The binder covers a patch of MoaE, a molybdenum cofactor biosynthesis protein from Actinomycetota, where helices, strands and loops present a mix of charged, aromatic and small nonpolar side chains. It is a helical minibinder of 71 residues.

Target sequence: MVDSPPLLDPPSRDQWLGCVDGPLDPGAASAWAVQPHCGAVVTFTGTARDHADDRSGVHLLEYEAYEEHVLPVLARVADHLRQRHPDLGRVVLWHRTGALRVTDVAVVVAVSTPHRDAAFEAARWAIDEVKATAPIWKREHFEGGTEWGRSDLRHGHGSTGPLDTPEPGHERAAEAATR

Starting binder: GKKFDTEEAIQTIYALKEEGISDEEKALAFLKKFRDYDLTEQDLKYIKFLVRNNLPSITNEEYEKLAEEAQ

Every structure and effect described here is computed, not measured. Each candidate is made from the running best and compared with it.

Problem 1. Would you expect T40W, in a binder loop, together with F49Y, in helix 3, to help engage the target?

Solution. No, the pair is predicted to hinder engagement. Binder T40 grazes target Y66, whereas W40 finds no lasting partner. Binder F49 rests against target A132, T133, A134 and W137; Y49 gives up A132 but hydrogen bonds to the backbone of K131 and A134. The binder shifts, bringing its Y46 against target W137. Neither mutation can be blamed alone, and both are dropped.

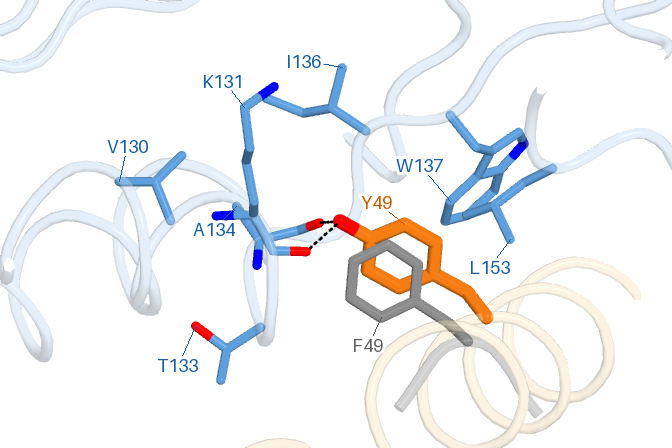
F49Y, with the old side chain gray, the new one orange and target residues, including K131, A134 and W137, blue. The close-ups each come from a single predicted structure, whose polar contacts are dashed; the text goes by what most predictions agree on, which may be fewer bonds.

Problem 2. Consider Y14Q in helix 1 with N53D in helix 3. Are they worth making?

Solution. Probably not; predicted binding falls sharply. Binder Y14 hydrogen bonds to target E129 and lies against E129 and T133, while binder N53 only brushes target K131. The candidate cannot be placed reliably, so the lost ring, the added charge or both may be responsible. Neither mutation is kept.

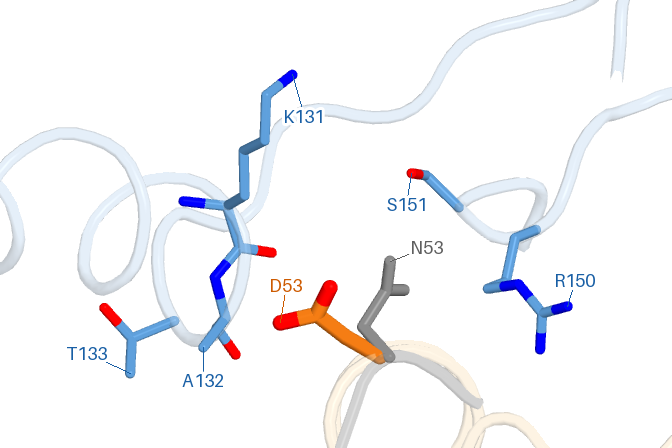
N53D, overlaid on the earlier pose, near target K131, A132 and R150.

Problem 3. Is the candidate with Q42M and K48H, both in helix 3, a stronger binder than the running best?

Solution. Yes, it is predicted to be stronger, and both mutations carry forward. The pose shifts, with binder M42 lying against target Y66 as glutamine did. Position 48 has no stable contact either way. Methionine plausibly suits an aromatic neighbour better than a polar amide does, but this pairing cannot assign the credit.

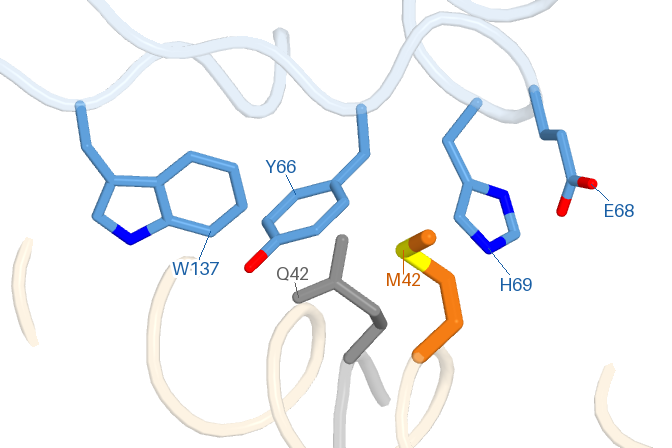
Q42M beside target Y66, H69 and W137.

Problem 4. If T6V were made in helix 1, would binding suffer?

Solution. No, predicted binding improves, and V6 is kept. Both side chains sit against target H69, though the binder moves. Valine replaces threonine's hydroxyl with a methyl at nearly the same size, which may lower the cost of shielding this spot from water.

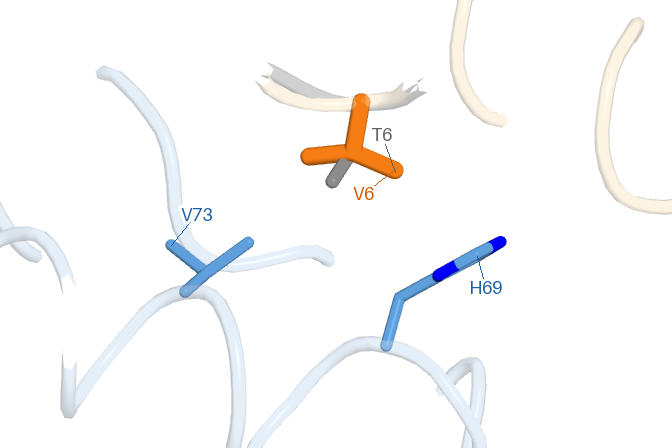
T6V near target H69 and V73, with the old binder overlaid on the new pose.

Problem 5. A quick check on D43Y in helix 3: gain, loss or wash?

Solution. A large predicted loss, so D43 stays. The binder's aspartate hydrogen bonds to target Y66, and with tyrosine no dependable arrangement emerges. A compact carboxylate is a good hydrogen bond acceptor, and a bulky ring probably cannot reproduce its geometry.

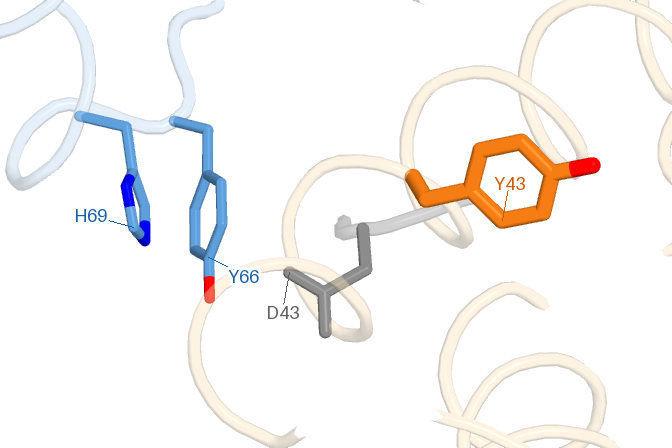
D43Y beside target Y66 and H69.

Problem 6. Would you expect I10R, in helix 1, to help engage the target?

Solution. No, it is predicted to hinder engagement severely, and I10 stays. Isoleucine nestles against target R76 and T133, whereas arginine puts a positive charge near R76. In the shifted pose, binder Y14 loses target E129, and binder Y46 loses its bond to the target's T133 backbone. New contacts, from binder V6 to target Y66 and binder N53 to the target's A132 backbone, do not compensate. Charge repulsion is a likely contributor.

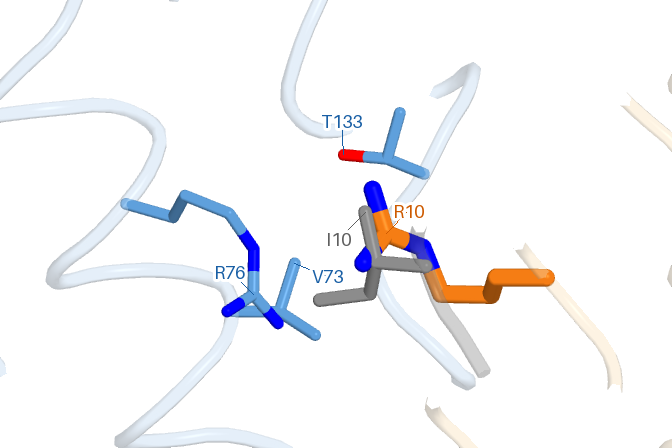
I10R among target V73, R76 and T133.

Problem 7. Consider M42V in helix 3. Is it worth making?

Solution. Probably not; binding is predicted to fall, so M42 remains. In the running best, methionine now touches both Y66 and W137 of the target. Valine keeps only Y66 as the pose shifts, suggesting that this position needs reach as well as nonpolar character.

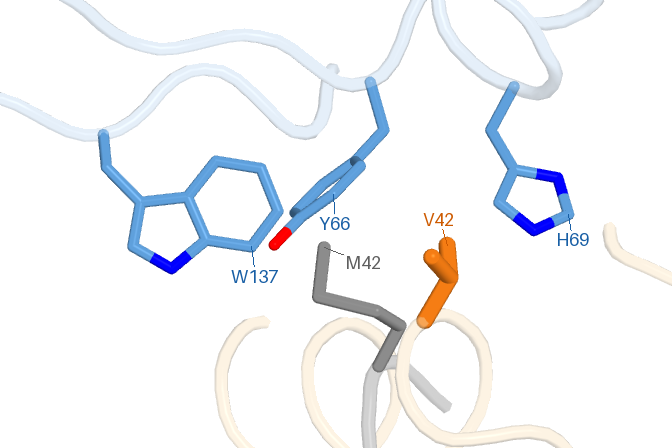
M42V near target Y66, H69 and W137.

Problem 8. Is the candidate with N53L, in helix 3, a stronger binder than the running best?

Solution. No, it is predicted to be much weaker and is discarded. Binder N53 skims target K131, A132 and S151. Leucine settles against A132, but the binder moves, its F49 leaves A132, and its N54 loses a hydrogen bond to that residue's backbone. The new contact appears to displace more useful ones.

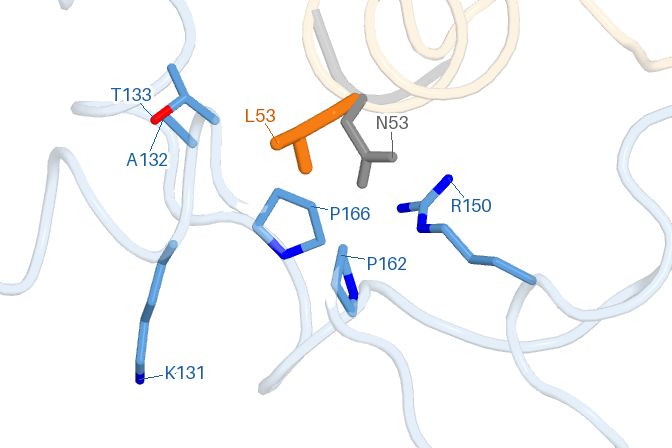
N53L near target K131, A132 and T133, with the old binder overlaid on the new pose.

Problem 9. If K3P were made in the loop before helix 1, would binding suffer?

Solution. No, binding is expected to improve, and P3 joins the running best. The pose changes, but neither residue holds on to the target, so contacts do not explain the gain. Proline might help by stiffening the loop.

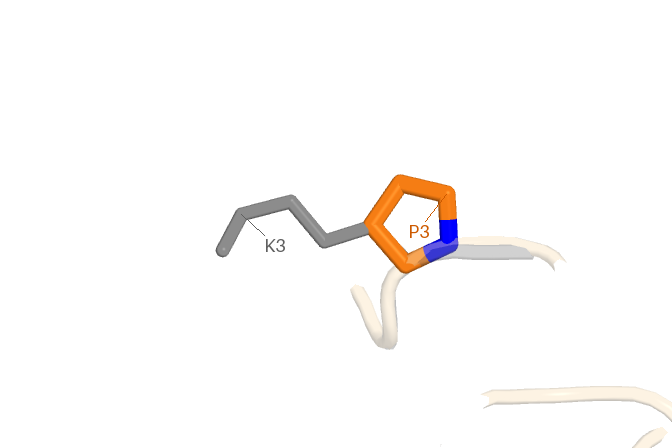
K3P, with the old binder overlaid on the new pose and no target residue close enough to draw.

Problem 10. A quick check on E64D in the binder's helix 4: gain, loss or wash?

Solution. A predicted wash, so the binder keeps E64. Neither acid contacts the target consistently, and shortening the side chain seems to matter little despite a shift in pose.

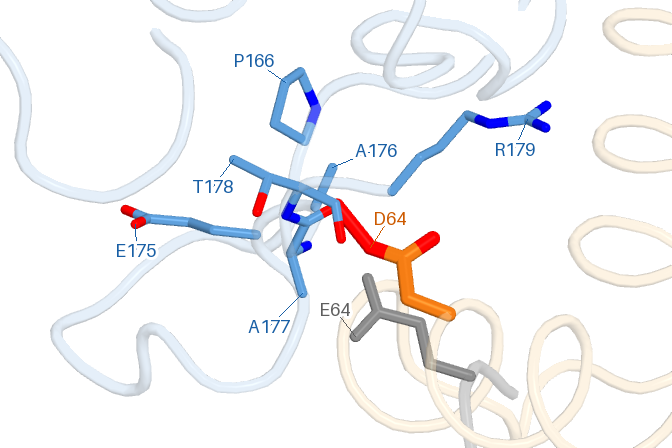
Binder E64D with target P166, E175 and R179.

Problem 11. Would you expect R52L, in helix 3, to help engage the target?

Solution. No, predicted engagement is about the same, and R52 stays. The binder moves, but neither residue has a regular partner on the target, so this charge probably contributes little.

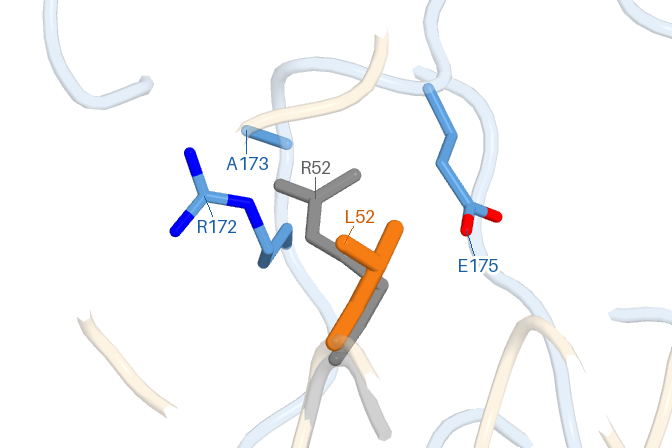
R52L with target R172, A173 and E175.

Problem 12. Consider Y63F in helix 4. Is it worth making?

Solution. Not for binding; little change is expected, and Y63 remains. Binder Y63 has no persistent contact at this stage, while phenylalanine meets target L153 in a shifted pose. An added nonpolar contact need not bring a gain.

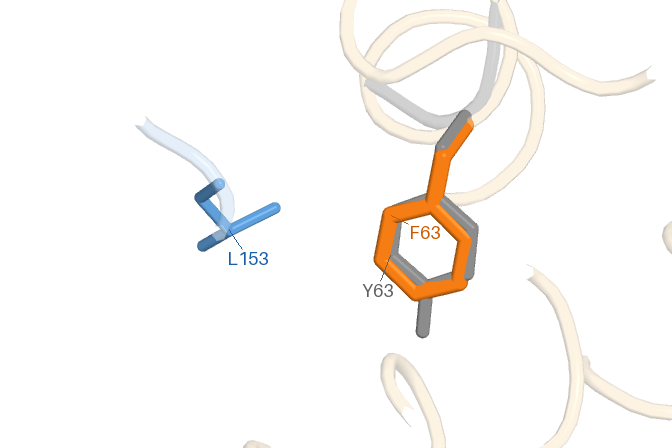
Y63F beside target L153, with the old binder overlaid on the new pose.

Problem 13. Is the candidate with N60Y, in helix 4, a stronger binder than the running best?

Solution. No, it is predicted to be far weaker, so N60 stays. Asparagine only grazes target H157 and R172, yet tyrosine leaves the binder without a trustworthy placement. Such light contacts do not explain the loss, though added bulk is one possibility.

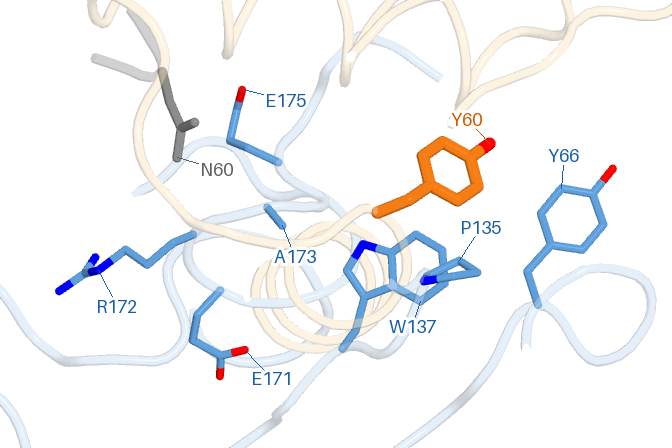
N60Y, overlaid on the earlier pose, with target Y66, P135, W137 and R172.

Problem 14. If F49H were made in helix 3, would binding suffer?

Solution. No, computed binding improves, and H49 is kept. Histidine gives up phenylalanine's packing against target A132, T133 and A134, but retains W137 and hydrogen bonds to the A134 backbone. As the binder resettles, its M42, D43 and Y46 gain packing against target E64, Y66 and W137, respectively. Y49 also bonds to target A134 in the weaker candidate carrying T40W, so the bond is no guarantee; histidine's smaller ring may matter too.

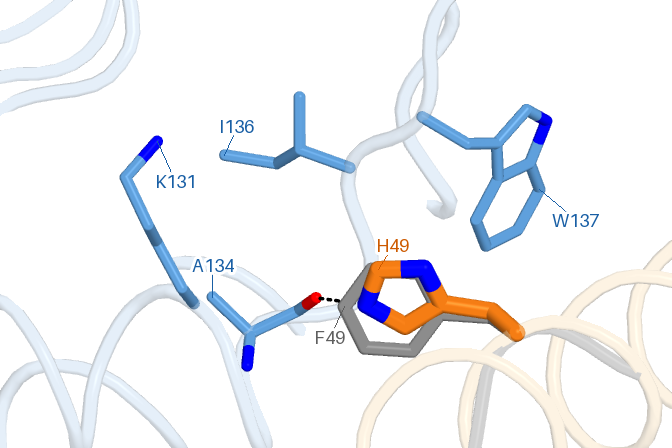
F49H near target A134 and W137, with the old binder overlaid on the new pose.

Problem 15. A quick check on I10E in helix 1: gain, loss or wash?

Solution. A large predicted loss, and I10 stays. Isoleucine fits against target V73, R76 and T133. Glutamate could in principle pair with R76, yet no credible pose results. Since both charges fare badly here, the site probably needs nonpolar packing.

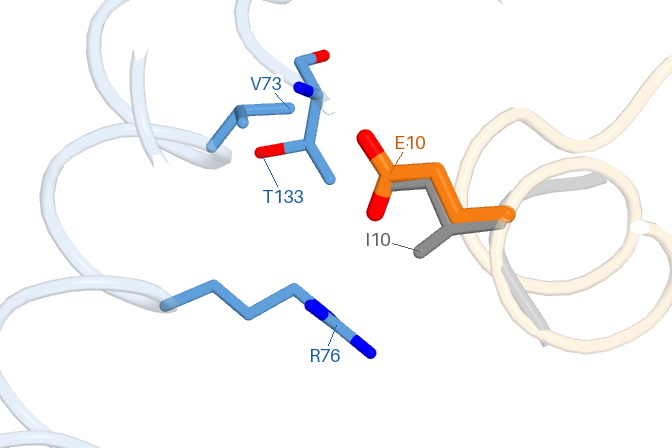
I10E, overlaid on the earlier pose, among target V73, R76 and T133.

The best design overall carries K3P, T6V, Q42M, K48H and F49H. It is predicted to bind far better than the start, with a confidently modelled interface.

Final binder: GKPFDVEEAIQTIYALKEEGISDEEKALAFLKKFRDYDLTEMDLKYIHHLVRNNLPSITNEEYEKLAEEAQ

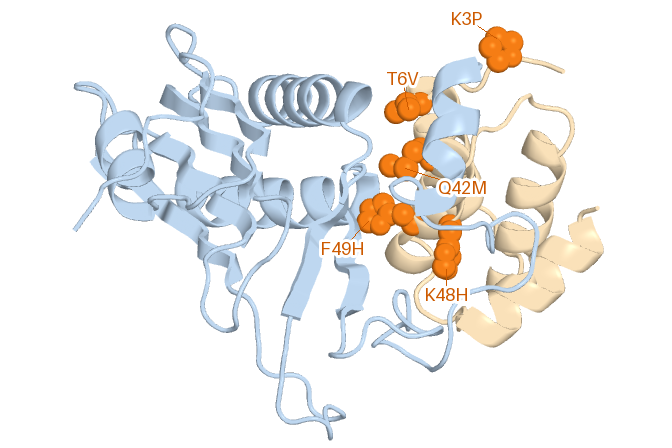
The final complex, with the target pale blue, the binder pale orange and side chains that differ from the start as orange spheres.

The predictions favor a binder that grips this target mainly through helices 1 and 3. On helix 1, they favor nonpolar V6 against target H69 and nonpolar I10 against target V73, R76 and T133. Alongside these, binder E7, never varied, forms a salt bridge with target R76, and binder Y14 hydrogen bonds to target E129.

On helix 3, they favor a long nonpolar side chain at 42 spanning target Y66 and W137, a compact acceptor at 43 for target Y66, and a small polar ring at 49. Binder Y46, H49 and N54 bond to the target backbone at T133, A134 and A132, respectively, while binder K45 pairs with target E64. The predictions argue against charge at binder position 10, shortening to valine at 42, tyrosine at 43 or 60, and leucine at 53.